Scientist: The target is an esterase from Bacillales, possibly a single domain of it: MLDIFSIAIKAFQHDRQIRVYLPKSYLSSNKKYPVLYMHDGQNVFRNDDAIGKVSLELEKYLDEEFLDVIVVAIDQNSSERKNEYCPWENGAYSKQFLEKVTPSFGGKGKQYAEFIVEELKPYIDEKYRTMQSQTAMAGISMGGLITLYMACCYPKI

The starting minibinder is: MKKKTLVIAVFKDLNGEIEVEVKEVKDVSNVKEEARKVILEAIKELVEYTEKLKGLAKAIGYEEEEE

Computed backbone of the complex, before any changes:
Amino acid sequence: MLDIFSIAIKAFQHDRQIRVYLPKSYLSSNKKYPVLYMHDGQNVFRNDDAIGKVSLELEKYLDEEFLDVIVVAIDQNSSERKNEYCPWENGAYSKQFLEKVTPSFGGKGKQYAEFIVEELKPYIDEKYRTMQSQTAMAGISMGGLITLYMACCYPKI
Amino acid sequence: MKKKTLVIAVFKDLNGEIEVEVKEVKDVSNVKEEARKVILEAIKELVEYTEKLKGLAKAIGYEEEEE
Repeated sequence: MLDIFSIAIKAFQHDRQIRVYLPKSYLSSNKKYPVLYMHDGQNVFRNDDAIGKVSLELEKYLDEEFLDVIVVAIDQNSSERKNEYCPWENGAYSKQFLEKVTPSFGGKGKQYAEFIVEELKPYIDEKYRTMQSQTAMAGISMGGLITLYMACCYPKI
Repeated sequence: MKKKTLVIAVFKDLNGEIEVEVKEVKDVSNVKEEARKVILEAIKELVEYTEKLKGLAKAIGYEEEEE
């Protein structure tokens, strides 16, 4: 079951769409669930929602295996993805792509991480039945980069 | 760089230690399938750890009511 809503990211002054997968047992049980946070939320659950129409199809596989987990997928802002998924500006990297004004990218990853830790997770933990100490995060490519950053900087999450 | 993509999952084990899973995906035509496998594996471990924690709490006499 997918619950889809928007939440404001204060540092970016715009709303972000969040997709929450609830396990099949959620409505028929009082269980608390571990939570997996994922980046690139459009690409996580359903092909029809995916950028490029190919997703991980995670809703299908989670339902088929009856896995008791909540998955919180945070939609990407495609024009800002490499800025939001990188905590640092990539100065050395831009020299290799210098042809012209290769704009700096990155530098928004710290604010994106702070949004997750300080705004999104408290909201999710209050709205849903979560085991707050049982949190994971996963990402692909630059989504993996920001995942590692958060593991280093926020090990208690 | 060769054409490769990393899939990274981070979670905590039963001792609260951070566990990081990293998988290199060499073939972009398979990236979605390989990423899904890694993520499902991490989810299964997360669920397994969660159930073990609930079982340990009950064995010690601490109960978490989850009806």

All structures and effects here are computed predictions, judged at the binding interface, and none is measured.

What does V20→L, in the binder's second strand, do?

Colleague: Predicted binding stays about the same. Valine only grazes the target's L148, and the longer leucine rests against it. The binder's first strand also shifts register by one residue, so that V7 and A9, instead of L6 and I8, form backbone hydrogen bonds with the target's S141 and G139. The starting design remains the parent.

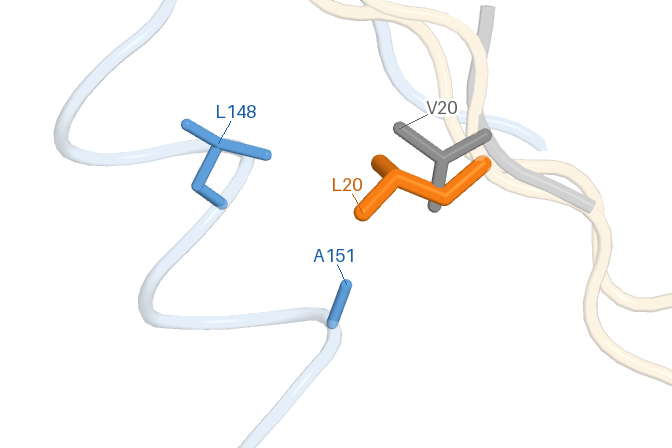
V20→L near the target's L148 and A151, with the old side chain gray, the new one orange and target residues blue. Each close-up shows one of several predicted models, with close polar atoms joined by dashes; the text counts only contacts that most of the models share.

Scientist: And K12→R, in the first strand?

Colleague: It leaves predicted binding essentially unchanged and is not kept. Lysine hydrogen-bonds to the backbone of the target's P155 and K156, and arginine to that of K156 and I157. One long, positive donor seems to stand in for the other.

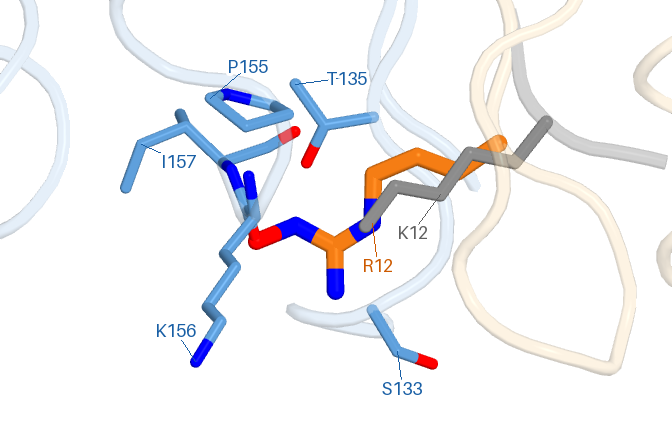
K12→R with the target's P155, K156 and I157.

Scientist: What about A9→K/E66→D, in the first strand and the tail?

Colleague: That pair is predicted to impair binding. In the parent, A9 lightly brushes the target's M137 and A138, and E66 pairs its backbone with the target's K31. The variant cannot be placed reliably, so its contacts are unknown. Lysine may be too large at position 9, but neither swap is tested alone.

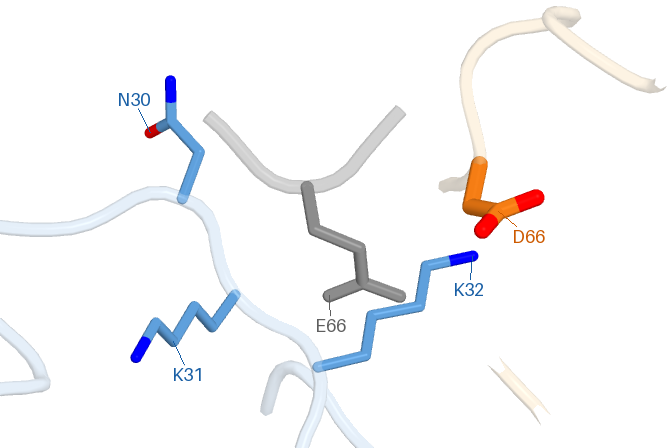
E66→D, overlaid on the parent's pose, near the target's N30, K31 and K32.

Scientist: How does T5→E, just before the first strand, fare?

Colleague: No real change in binding is predicted, so the parent stays. Threonine leans on the target's S141, whereas glutamate finds no lasting partner. The same register shift appears, again without benefit.

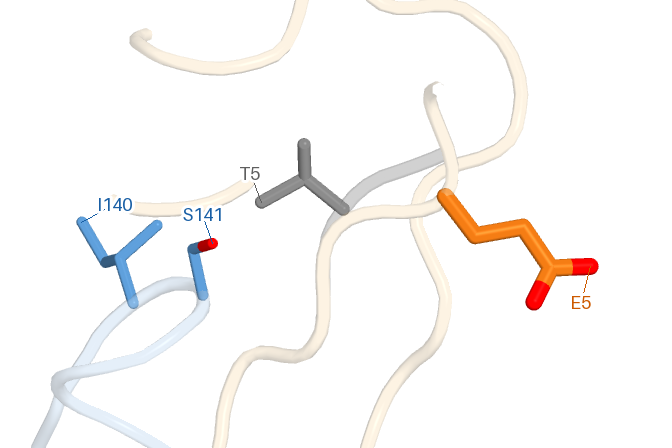
T5→E beside the target's I140 and S141.

Scientist: And F11→T/L40→Y, in the first strand and the helix?

Colleague: The prediction is impaired binding. The parent's F11 touches the target's A136, and its L40 lies against the target's L58 and Y61. The variant has no trustworthy placement. Losing a hydrophobic ring or crowding the helix face could each be responsible.

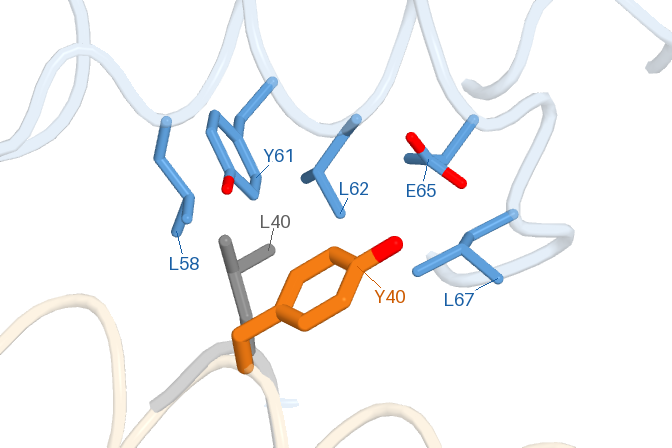
L40→Y among the target's L58, Y61, L62, E65 and L67.

Scientist: What happens with T5→P/L53→R, before the first strand and in the helix?

Colleague: This variant is predicted to improve binding and becomes the parent. Proline gives up threonine's contact with the target's S141, and arginine only skims the target's Q134, where leucine sat closely. The strand takes the shifted register, bringing binder A9 against the target's G144. Since that shift also occurs in neutral variants, the contacts don't explain the gain.

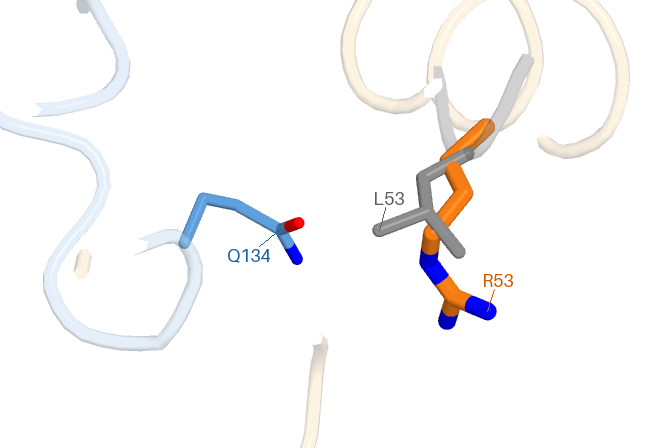
L53→R beside the target's Q134.

Scientist: What does V20→G do to this parent?

Colleague: It is predicted to impair binding. Valine's light touch on the target's L148 and A151 disappears, and the binder's A9, F11 and D13 lose contacts too, though F11 picks up L148. Flexible glycine may leave the neighboring strand less well supported.

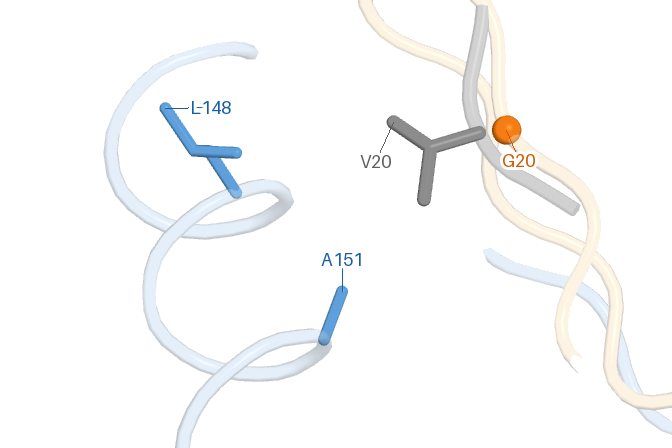
V20→G near the target's L148 and A151.

Scientist: And F11→Y/G55→A, in the first strand and the helix?

Colleague: Binding is expected to be impaired. In this parent, F11 pairs its backbone with the target's M137 and nestles among M137, T147, M150, A151 and I157. Tyrosine merely grazes the target's A136, and the strand slips back to its starting register. Position 55 has no stable contact either way, which casts suspicion on the tyrosine without isolating it.

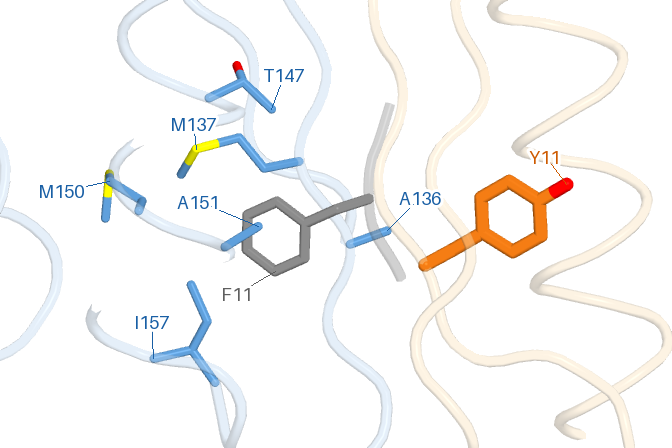
F11→Y with the target's A136, M137, T147, M150, A151 and I157.

Scientist: How about L46→N, in the helix?

Colleague: This swap is predicted to impair binding. Leucine rests on the target's P34, while asparagine makes only glancing contact with P34 and A136, and the strand reverts to its starting register. A polar amide probably suits this nonpolar patch poorly.

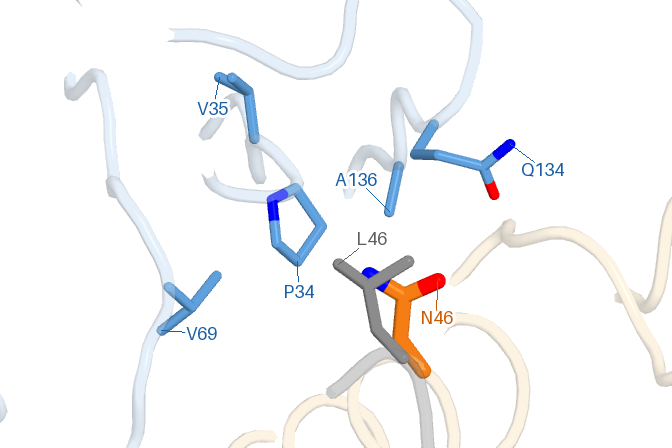
L46→N near the target's P34 and A136.

Scientist: What does V20→L do in the current parent?

Colleague: Predicted binding again holds level, so valine stays. Leucine sits more firmly on the target's L148 but no longer brushes A151. A hydrophobic side chain seems useful here, with little reward for extra length.

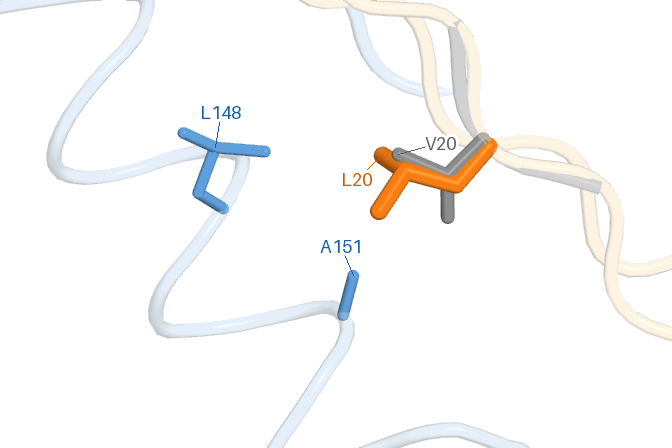
V20→L beside the target's L148 and A151.

Scientist: And I39→V, in the helix?

Colleague: It makes little difference to predicted binding and is not carried forward. Both side chains reach the target's M38 and L58, so isoleucine's extra carbon appears dispensable.

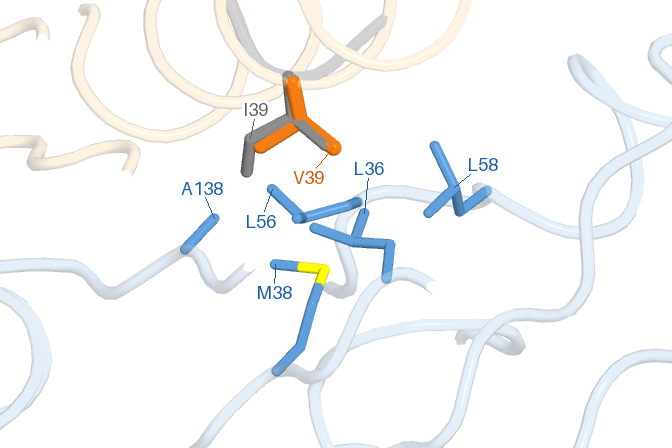
I39→V with the target's M38 and L58.

Scientist: What about D13→N, in the first strand?

Colleague: The swap is predicted to improve binding, making this the new parent. Asparagine keeps the backbone pairing with the target's T135 and the hydrogen bond to I157's backbone, and adds one to K156's backbone. Unlike aspartate, its side chain can donate hydrogen bonds, which may suit backbone oxygens better. Elsewhere, binder E67 gains contacts with the target's Q132 and S133, while binder N15 loses a hydrogen bond to Q134.

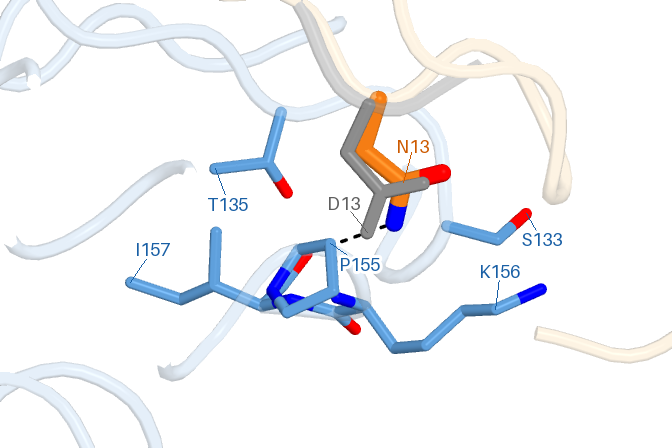
D13→N with the target's T135, K156 and I157.

Scientist: How does A9→G/T50→Y, in the first strand and the helix, compare?

Colleague: It is predicted to impair binding sharply. Glycine still pairs with the target's G139 but lacks the methyl group that fits against G144, T147 and L148. Tyrosine keeps threonine's contact with the target's M131, yet loses P34 and the hydrogen bond to Q134. Binder N13 also lets go of the target's K156. Either swap could account for the drop.

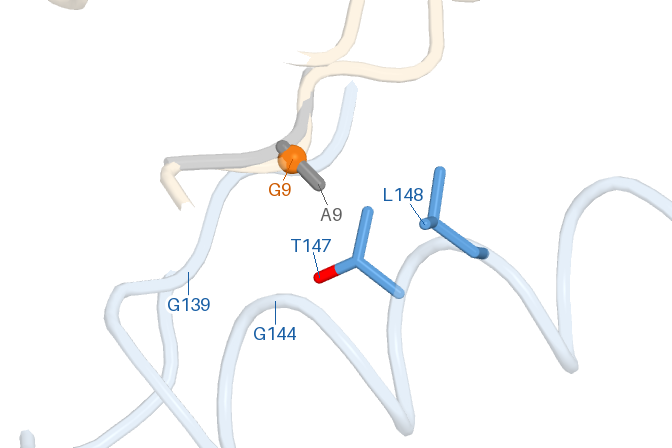
A9→G with the target's G139, G144, T147 and L148.

Scientist: And F11→Y by itself?

Colleague: Predicted binding is severely impaired. The ring leaves the pocket formed by the target's M137, M150, A151, P155 and I157 and just brushes A136, while the strand returns to its starting register. Tyrosine differs only by a hydroxyl, so the pocket probably lacks room or a polar partner for it.

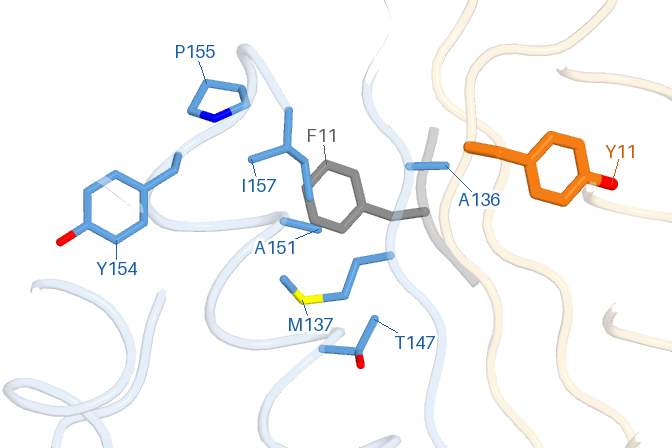
F11→Y near the target's A136, M137, A151, P155 and I157.

Scientist: What comes of L6→I/K54→R, in the first strand and the helix?

Colleague: Together they are predicted to improve binding, and both pass into the parent. Isoleucine settles against the target's S141, which leucine hardly reaches. Where lysine only skims the target's K31 and K32, arginine lies along K31 and hydrogen-bonds to K32's backbone, although binder T50 loses its bond to the target's Q134. Isoleucine's preference for strands and arginine's broad donor group could both help.

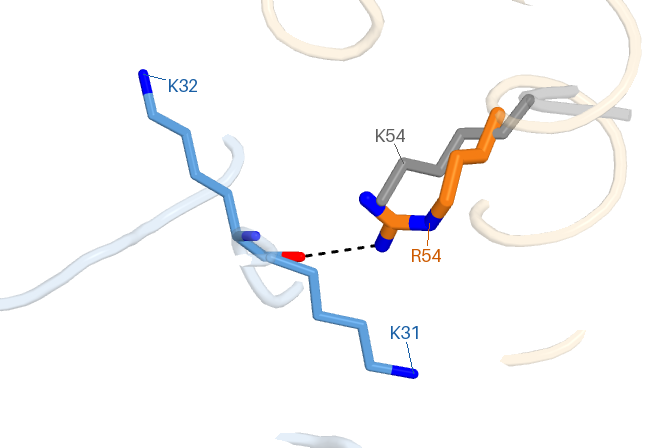
K54→R with the target's K31 and K32.

Scientist: And A9→Y/R54→K, in the same two elements?

Colleague: A large impairment of binding is predicted. The parent's A9 fits against the target's G144, T147 and L148, and its R54 engages the target's K31 and K32, but the variant has no dependable placement. Earlier parents dock with lysine at 54, so an oversized tyrosine is the likelier cause, though it isn't tested alone.

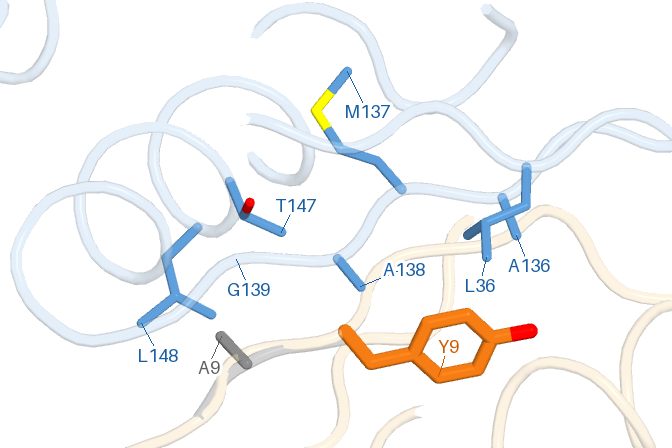
A9→Y, overlaid on the parent's pose, near the target's G139, T147 and L148.

Scientist: What about N15→L/E64→F, after the first strand and in the tail?

Colleague: They are predicted to impair binding. Leucine preserves the backbone pairing with the target's S133 but cannot make asparagine's side-chain hydrogen bond to it. Position 64 has no persistent contact before or after. The lost bond may matter, as may an exposed phenylalanine.

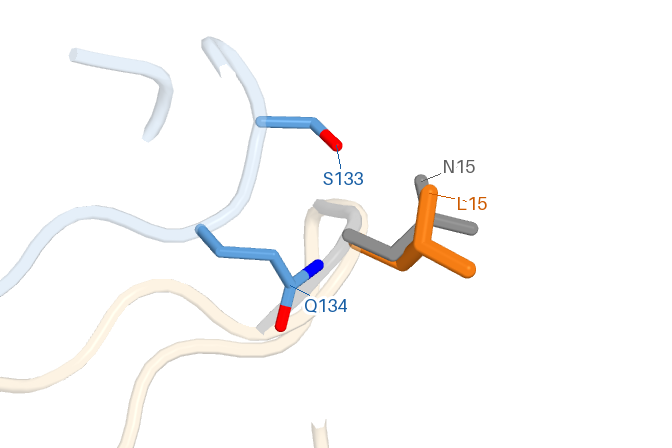
N15→L beside the target's S133 and Q134.

Scientist: And L14→Q/E65→D, in the first strand and the tail?

Colleague: This variant is predicted to impair binding heavily. Glutamine loses leucine's faint contact with the target's S133 and Q134. Binder E65 rests against the target's K32, whereas the shorter aspartate only brushes K32 and M131. The strand also falls back to its starting register, which may matter more than these small local losses.

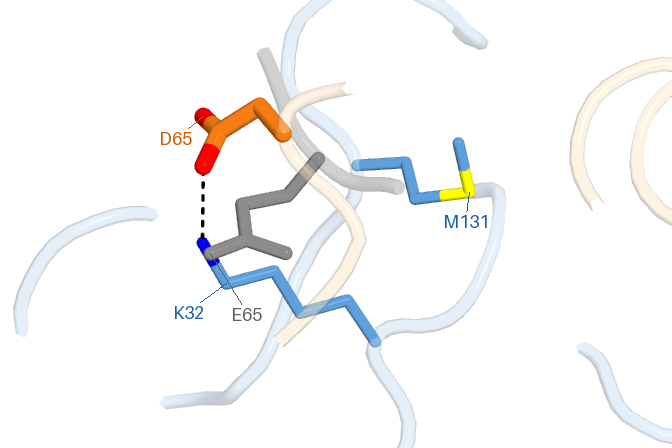
E65→D near the target's K32 and M131.

Scientist: Which design comes out best overall?

Colleague: The one carrying T5→P/L6→I/D13→N/L53→R/K54→R. It is predicted to bind far better than the start, with a confidently modelled interface: MKKKPIVIAVFKNLNGEIEVEVKEVKDVSNVKEEARKVILEAIKELVEYTEKRRGLAKAIGYEEEEE

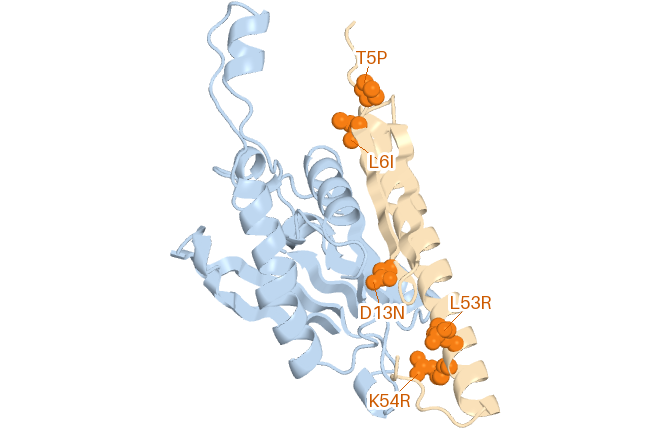
The final complex, with the target pale blue, the binder pale orange and side chains that differ from the start as orange spheres.

Scientist: What does this target want from a binder?

Colleague: The predictions favor a strand whose positions 7, 9, 11, 13 and 15 pair with the target's backbone from S141 to S133. They favor small alanine at 9, phenylalanine in the hydrophobic pocket at 11, and asparagine donating hydrogen bonds at 13. Support for isoleucine at 6, asparagine at 15 and arginine at 54 comes only from paired swaps.

The helix presents hydrophobic side chains at 39, 40, 43 and 46 to a target surface including P34, L36, M38, L58 and Y61. Binder R36, K44 and E51 form salt bridges with the target's E57, E65 and K31. There is some latitude: valine or isoleucine at 39, valine or leucine at 20, and lysine or arginine at 12.

The predictions argue against tyrosine at 11, glycine at 20 and asparagine at 46 and, less certainly, against replacing alanine at 9 with glycine or anything bulky.